# Substitutions in a minibinder against an HTH marR-type domain-containing protein

The target is an HTH marR-type domain-containing protein.

Target sequence: MSELPVVNQPPHRCGALLDHVTRRIRLRSESVLAPLGLRPRHLVALTVLRDLGGCSQQDLAKTLEMDSTNVVGLLNDLESANLIERRRSPEDRRRHIVELTDVGAKQLVKAEFALAGVEDEVLGALDNGQRETLYNLLYQAAGHAEAAACVESVHIDDC

Starting binder sequence: SQFAELQRRAYKFADSPSEQKFRDLLAFMRQLIRENARSNPLFARFTREQLAEFEKLFRKYQREMAAQ

Co-folded model of the target and the binder:
């Protein structure tokens, strides 16, 4: 080591390290989702449909905070991959009901395991106790209500 | 690793569901939750969440089989 002082080695550069780790997780997540034919927005939509058991296209657009044109494109992608079904309501032909298919539910399982594997890989230098400590510290730092929303989200970009 | 084995079994069930695979998968998940509850609670929580989702999938599978 040089005899110079370590003035350019600040002891608290958590932000840079967090940014680096987050970027690694994000890039790997996109990489493991691509072979499944999924982008992060696709995953969010499938998760919402699983949780709600199906809903109107308008309600889905509102939940995803997307305008109607963008949500149609998203649903076209998912329908072309047989992950969702769309049908007109018998009681209102202007209303579309969107439901997760069996294929979509199975694909969502695969995506969730692929994403969980990313974190296991990126944090691979940490043992189980260290990962738990990291989780708890991040949870505390994020503010408990906000952290709870984050850990239940599949939105990599929103967290 | 335990995660890799869980993933392998989950994918095999998802690709070709059967009642025996489902029962074996659930038993394995319950075993993993017990074994990791203290030493690896994040993995135990992930496994518990997956167990809940797989129970939903299997109930739907059973309804579809009964309707045939």
């Amino acid at each position: 080591m040089s005899e110079l002082p370590v003035v350019n080695q600040p002891p608290h550069r958590c932000g840079a390290l967090l940014d680096h780790v987050t970027r690694r997780i994000r890039l790997r997540s996109e990489s493991v989702l691509a072979p499944l034919g999924l982008r992060p927005r696709h995953l969010v939509a499938l998760t919402v449909l699983r949780d709600l058991g199906g809903c109107s296209q308008q309600d889905l657009a509102k939940t995803l905070e997307m305008d109607s044109t963008n949500v149609v494109g998203l649903l076209n992608d998912l329908e072309s991959a047989n992950l969702i079904e769309r049908r007109r309501s018998p009681e209102d032909r202007r209303r579309h009901i969107v439901e997760l298919t069996d294929v979509g539910a199975k694909q969502l399982v695969k995506a969730e395991f692929a994403l969980a594997g990313v974190e296991d890989e990126v944090l691979g230098a940490l043992d189980n106790g260290q990962r738990e400590t990291l989780y708890n510290l991040l949870y505390q730092a994020a503010g408990h209500a906000e952290a709870a929303a984050c850990v239940e989200s599949v939105h990599i970009d929103d967290c | 690793s335990q995660f890799a084995e869980l993933q392998r079994r989950a994918y095999k069930f998802a690709d070709s569901p059967s009642e025996q695979k489902f029962r074996d998968l659930l038993a394995f998940m319950r075993q993993l939750i017990r074994e990791n509850a203290r030493s690896n609670p994040l993995f135990a929580r992930f496994t518990r969440e997956q167990l809940a989702e797989f129970e939903k999938l299997f109930r739907k599978y059973q309804r579809e089989m009964a309707a045939q």

All structures and effects on binding described here are computed predictions, not measurements.

Trial 1. E53I, in helix 3 of the binder, is superior to the starting design by the score and becomes the incumbent, the best design so far. E53 lies against target R50 and forms a salt bridge with it, but also sits near the negative charge of target D51. Isoleucine gives up the bridge and keeps the packing. Relief of the repulsion plausibly outweighs the lost ion pair.

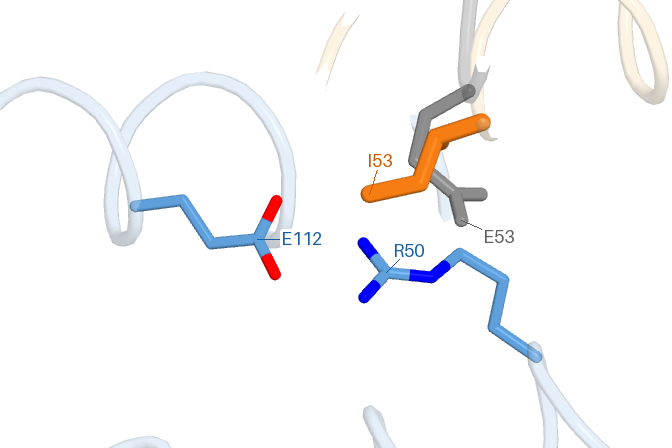
E53I beside target R50 and E112, with the old side chain in gray, the new one in orange and target residues in blue. Each close-up shows one of several predicted models, with close polar atoms joined by dashes; the discussion ignores those that don't recur across predictions.

Trial 2. L57F, in helix 3, makes binding less likely by the model. L57 has no stable contact with the target, and phenylalanine only grazes target A105. The ring seems to add bulk without burying much surface.

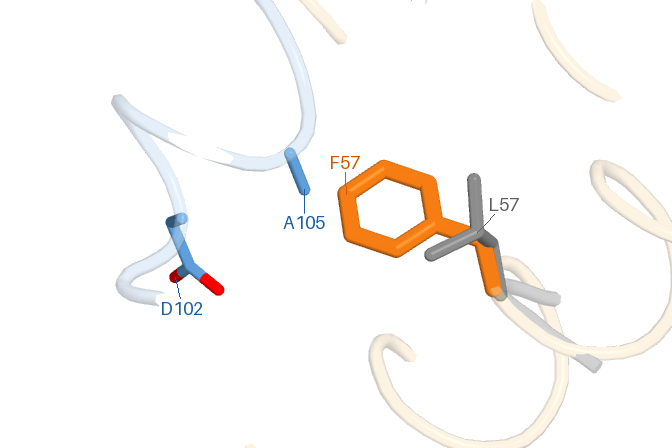
L57F with target D102 and A105.

Trial 3. I53Q is inferior to the incumbent by the score. Glutamine still rests against target R50, and binder Q50 gains a hydrogen bond to target E112, while binder A14 loses contact with target K106. A polar amide may suit the hydrocarbon stretch of the arginine less well than isoleucine does.

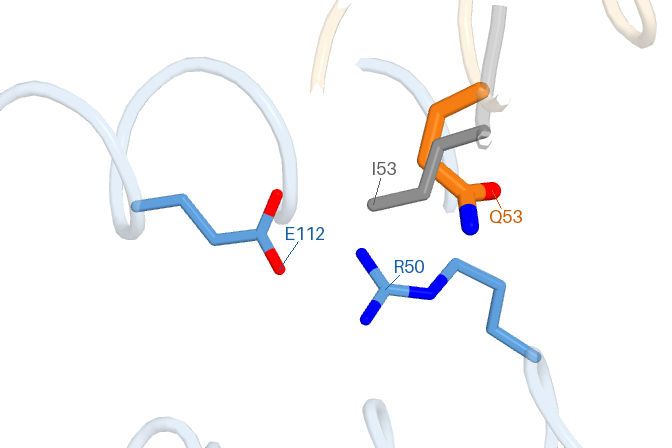
I53Q with target R50 and E112.

Trial 4. With I53L, the model rates the design less likely to bind. Both isomers lie against target R50, so the contacts do not explain the difference. Side-chain shape may matter here as well as hydrophobicity.

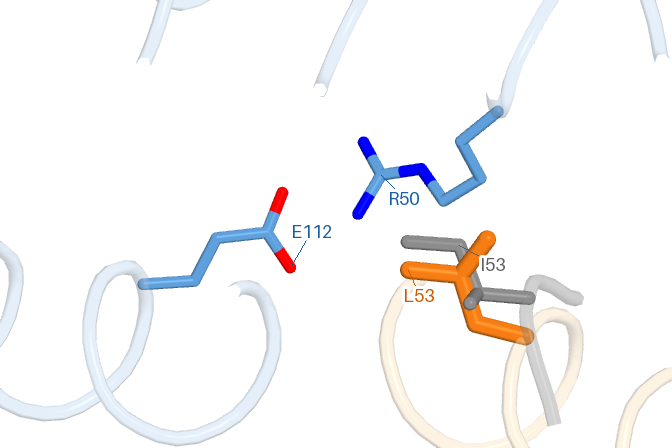
I53L beside target R50 and E112.

Trial 5. Q50L, in helix 3, is far inferior by the score. In the incumbent, Q50 lies against target F113, but the variant cannot be placed reliably on the target, so its contacts are unknown. Leucine has no hydrogen-bonding group on its side chain, which may be costly so close to target E112.

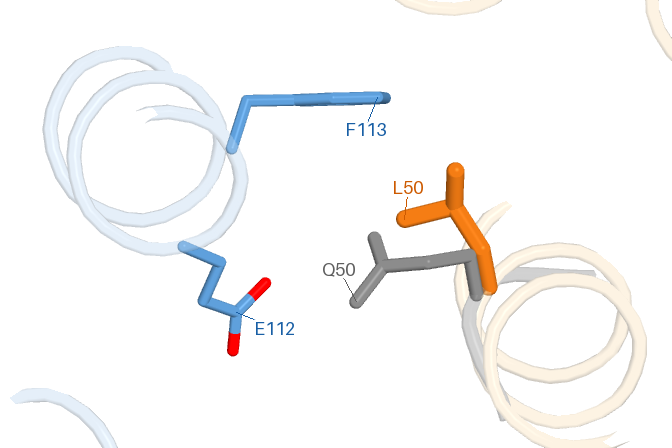
Q50L with target E112 and F113.

Trial 6. F46W, in helix 3, leaves the score essentially unchanged, and the incumbent keeps F46. Either ring contacts target F113 and A116. Binder A14 and F54 gain contacts with target K110 and F113, respectively, while binder Y11 loses target F113 and binder L42 loses target R131. The gains and losses appear to cancel.

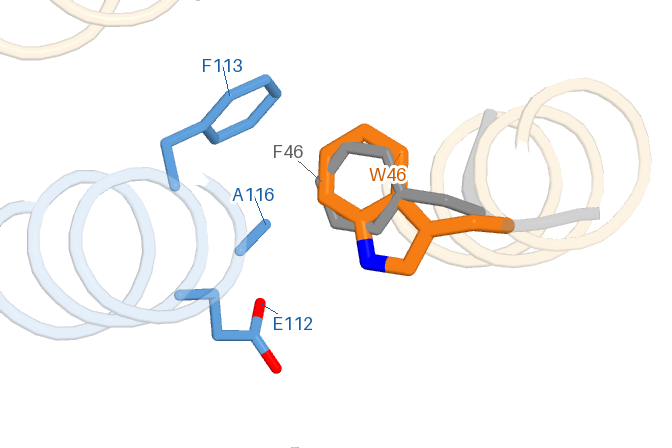
F46W with target E112, F113 and A116.

Trial 7. Y11Q, in helix 1, is less likely to bind than the incumbent, by the model. Y11 hydrogen-bonds to the backbone of target K110 and lies against both K110 and F113. Of these interactions, glutamine keeps only the K110 packing. The salt bridge from binder D15 to target K110 also disappears, and a new hydrogen bond from binder Q50 to target E112 apparently does not compensate.

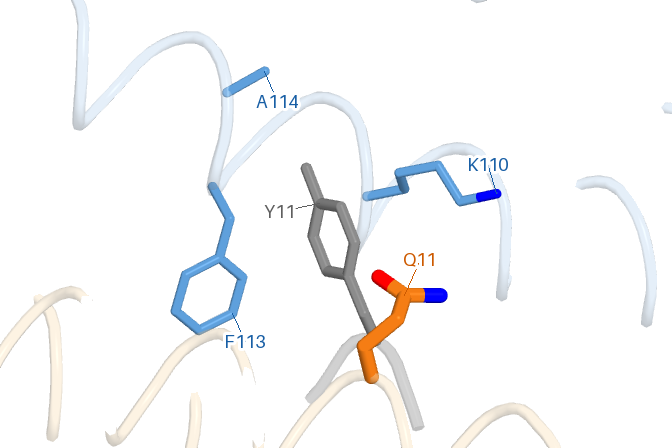
Y11Q with target K110, F113 and A114.

Trial 8. I53D makes the design far less likely to bind, by the model. Whereas isoleucine rests on target R50, the aspartate variant has no dependable bound arrangement. It probably restores the repulsion from target D51 while offering even less hydrocarbon for packing than the original glutamate.

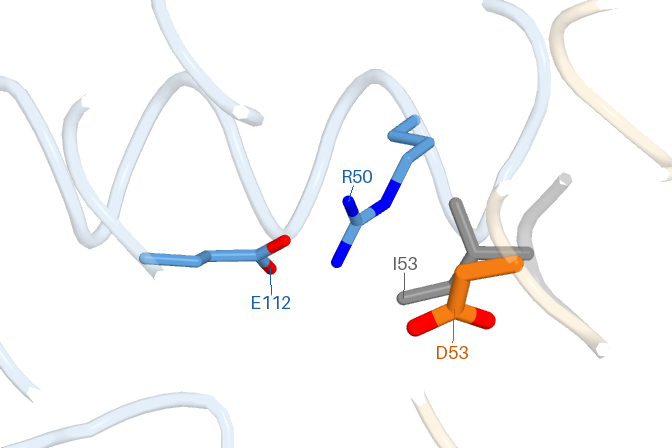
I53D near target R50 and E112.

Trial 9. By the score, Q50Y is far inferior to the incumbent. The predicted complex is too uncertain to show what replaces the contact between glutamine and target F113. Tyrosine can form hydrogen bonds, so that ability alone seems insufficient, and its rigid ring may not fit.

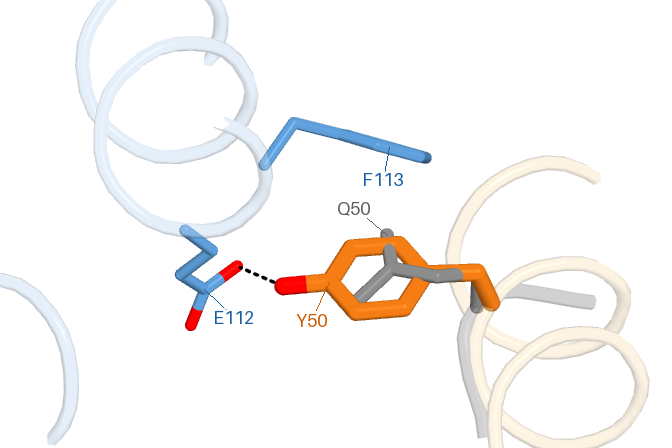
Q50Y beside target E112 and F113.

Trial 10. I53F is inferior by the score. The ring keeps the contact with target R50 and also reaches target L108 and V109. Hydrogen bonds appear from binder Q50 to target E112 and from binder K56 to the backbone of target D51. These gains leave the decline unexplained, and show that a design with more contacts need not rank higher.

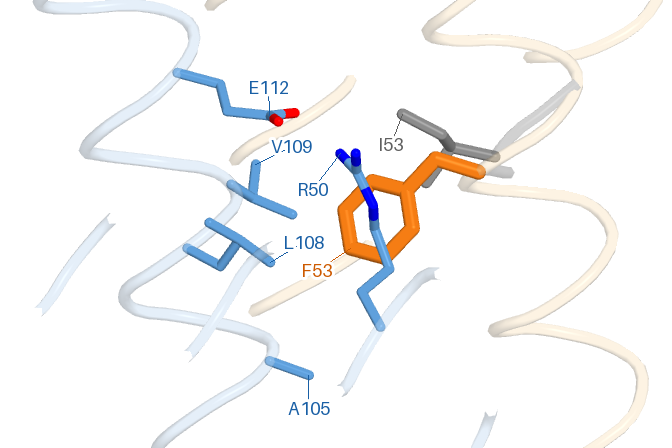
I53F with target R50, A105, L108, V109 and E112.

Trial 11. With Q50F, binding is much less likely by the model. No trustworthy complex emerges to compare with the packing of glutamine on target F113. Since leucine, tyrosine and phenylalanine all fare alike, the site probably needs the slim shape and polar tip of glutamine together.

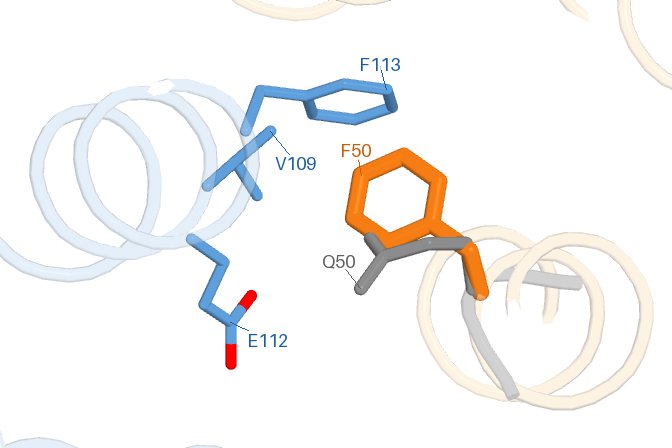
Q50F with target V109, E112 and F113.

Trial 12. L6R, in helix 1, is inferior by a wide margin in the score. L6 sits against the ring of target F113, whereas the placement of the variant is uncertain. A long, charged side chain probably disrupts this nonpolar contact.

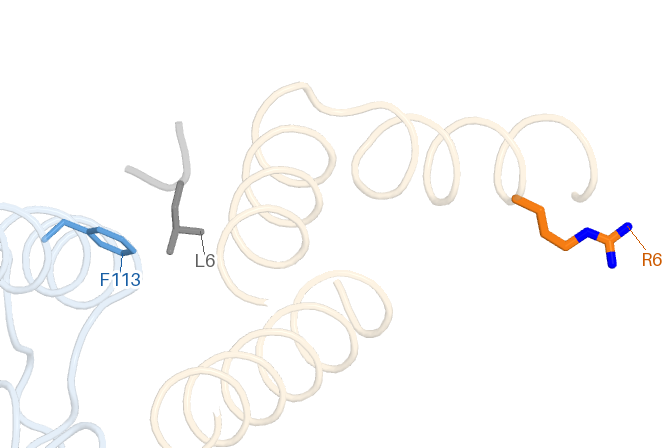
L6R overlaid on the incumbent's pose, with target F113.

Trial 13. The model finds Y11L less likely to bind. Leucine contacts target V109 and K110 but lacks the tyrosine's backbone hydrogen bond and its packing on target F113. Binder D15 shifts its salt bridge from target K110 to K106, and binder F3 loses target G117. Together with Y11Q, this suggests that the position benefits from a ring and a hydroxyl in one side chain.

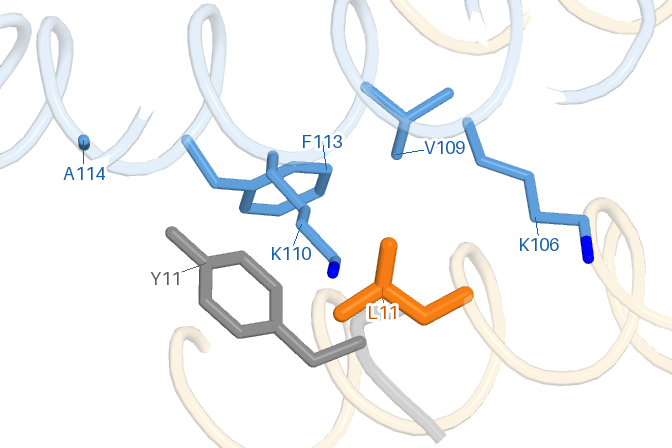
Y11L with target K106, V109, K110, F113 and A114.

Trial 14. L42M, early in helix 3, scores about level with the incumbent and is not carried forward. Leucine touches target R131, E132 and Y135, and methionine retains the last two. The site appears to tolerate a more flexible nonpolar side chain of similar size.

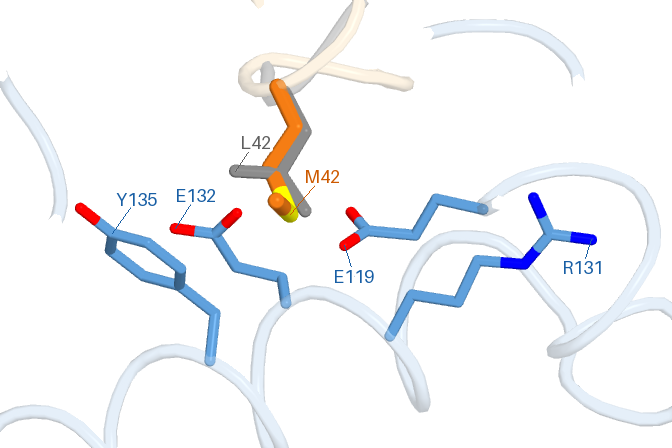
L42M with target E119, R131, E132 and Y135.

Trial 15. F13V, in helix 1, is superior by the score and joins E53I in the incumbent. Neither side chain makes a lasting contact with the target. Binder Q50 gains a hydrogen bond to target E112, but that bond also appears in inferior variants, so it is not a sufficient explanation. An indirect effect on how the binder's helices settle is possible.

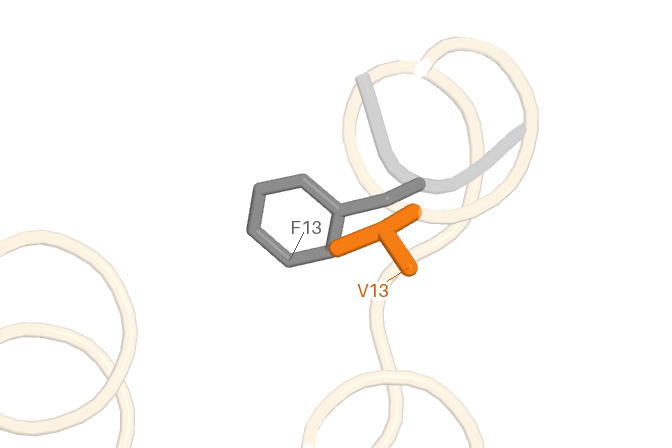
F13V, with no target residue near enough to be drawn.

Trial 16. L6N is far less likely to bind than the new incumbent, by the model. The variant has no well-defined position on the target. Asparagine is shorter and more polar than leucine, and presumably makes a poor partner for target F113 even though it carries no charge.

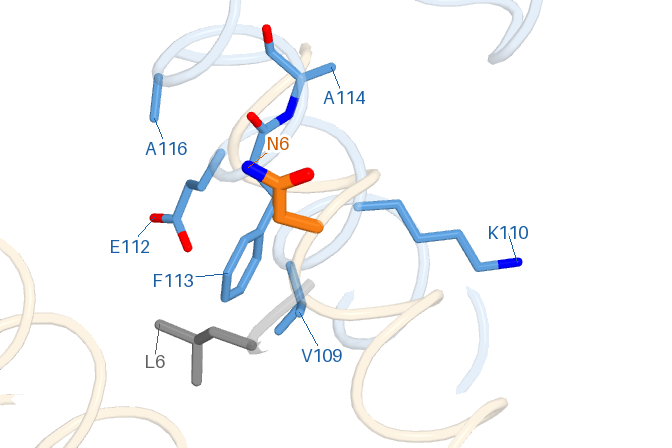
L6N overlaid on the incumbent's pose, with target V109, K110, E112, F113, A114 and A116.

Trial 17. The score marks L6V as far inferior, and the bound geometry is again unresolved. Valine is nonpolar, but it is shorter than leucine and less favorable in a helix. Alongside the arginine and asparagine results, this suggests that the contact with target F113 needs leucine's reach and shape as well as its hydrophobicity.

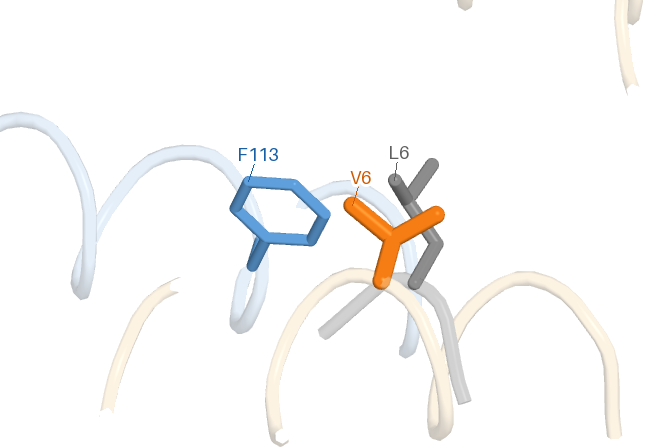
L6V overlaid on the incumbent's pose, with target F113.

Trial 18. Q7R, in helix 1, lowers the modelled likelihood of binding. Glutamine and arginine both lie against target F113, so the contacts offer no clear cause. A charged group may be less welcome than a neutral amide at the edge of this patch.

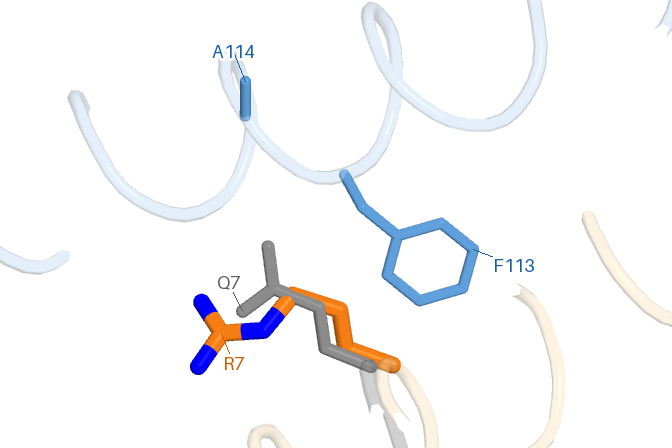
Q7R with target F113 and A114.

Trial 19. A14L, in helix 1, makes the design more likely to bind by the model and is retained. Alanine only brushes target K106, whereas leucine fits against target K106, V109 and K110. The larger side chain probably fills space bounded by the valine and the hydrocarbon stems of the lysines.

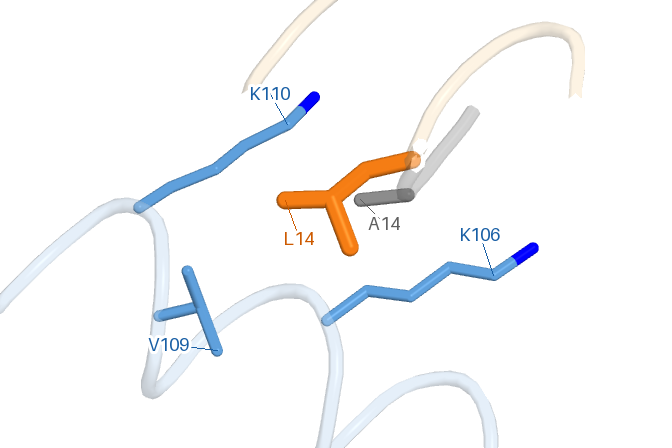
A14L with target K106, V109 and K110.

The best design overall is F13V/A14L/E53I. It is far superior to the starting design by the score, and its interface is predicted with confidence.

Final binder sequence: SQFAELQRRAYKVLDSPSEQKFRDLLAFMRQLIRENARSNPLFARFTREQLAIFEKLFRKYQREMAAQ

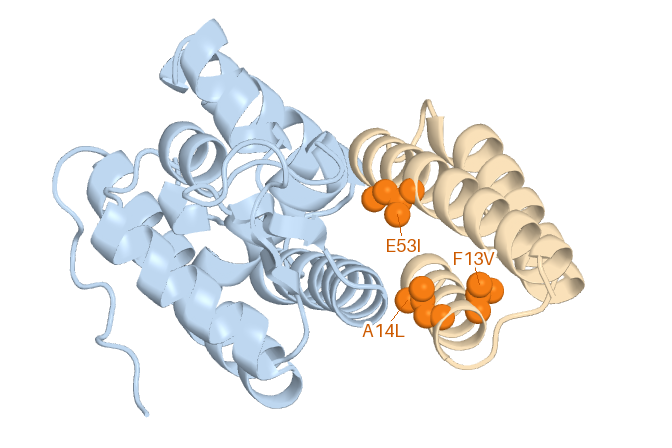
The final complex, with the target in pale blue, the binder in pale orange and the F13V/A14L/E53I side chains as orange spheres.

The predictions favor a binder that surrounds target F113, using F3, L6, Q7, A10 and Y11 from helix 1 and F46 and Q50 from helix 3. Among the residues tried, the strongest preferences in this group are for leucine at position 6 and glutamine at 50, which can also hydrogen-bond to target E112. Position 11 favors tyrosine, which reaches the backbone of target K110. Position 7 favors glutamine over arginine, and 46 accepts phenylalanine or tryptophan.

Around this core, the model favors leucine at binder position 14 against target K106, V109 and K110, and isoleucine at 53 against target R50, so charged target residues can also serve as packing surfaces. Valine is preferred to phenylalanine at binder position 13, outside the interface, and 42 accepts leucine or methionine. The final design also keeps polar links whose binder residues are not varied here: salt bridges from D15 and K60 to target K110 and D102, and hydrogen bonds from N40 and R45 to target N128 and Y135, respectively.

The predictions argue against shorter or charged side chains at binder position 6, leucine or aromatic rings at 50, and negative charge at 53. They also disfavor removing the tyrosine at 11 and adding the bulk of phenylalanine at 53 or 57, even where it brings new contacts.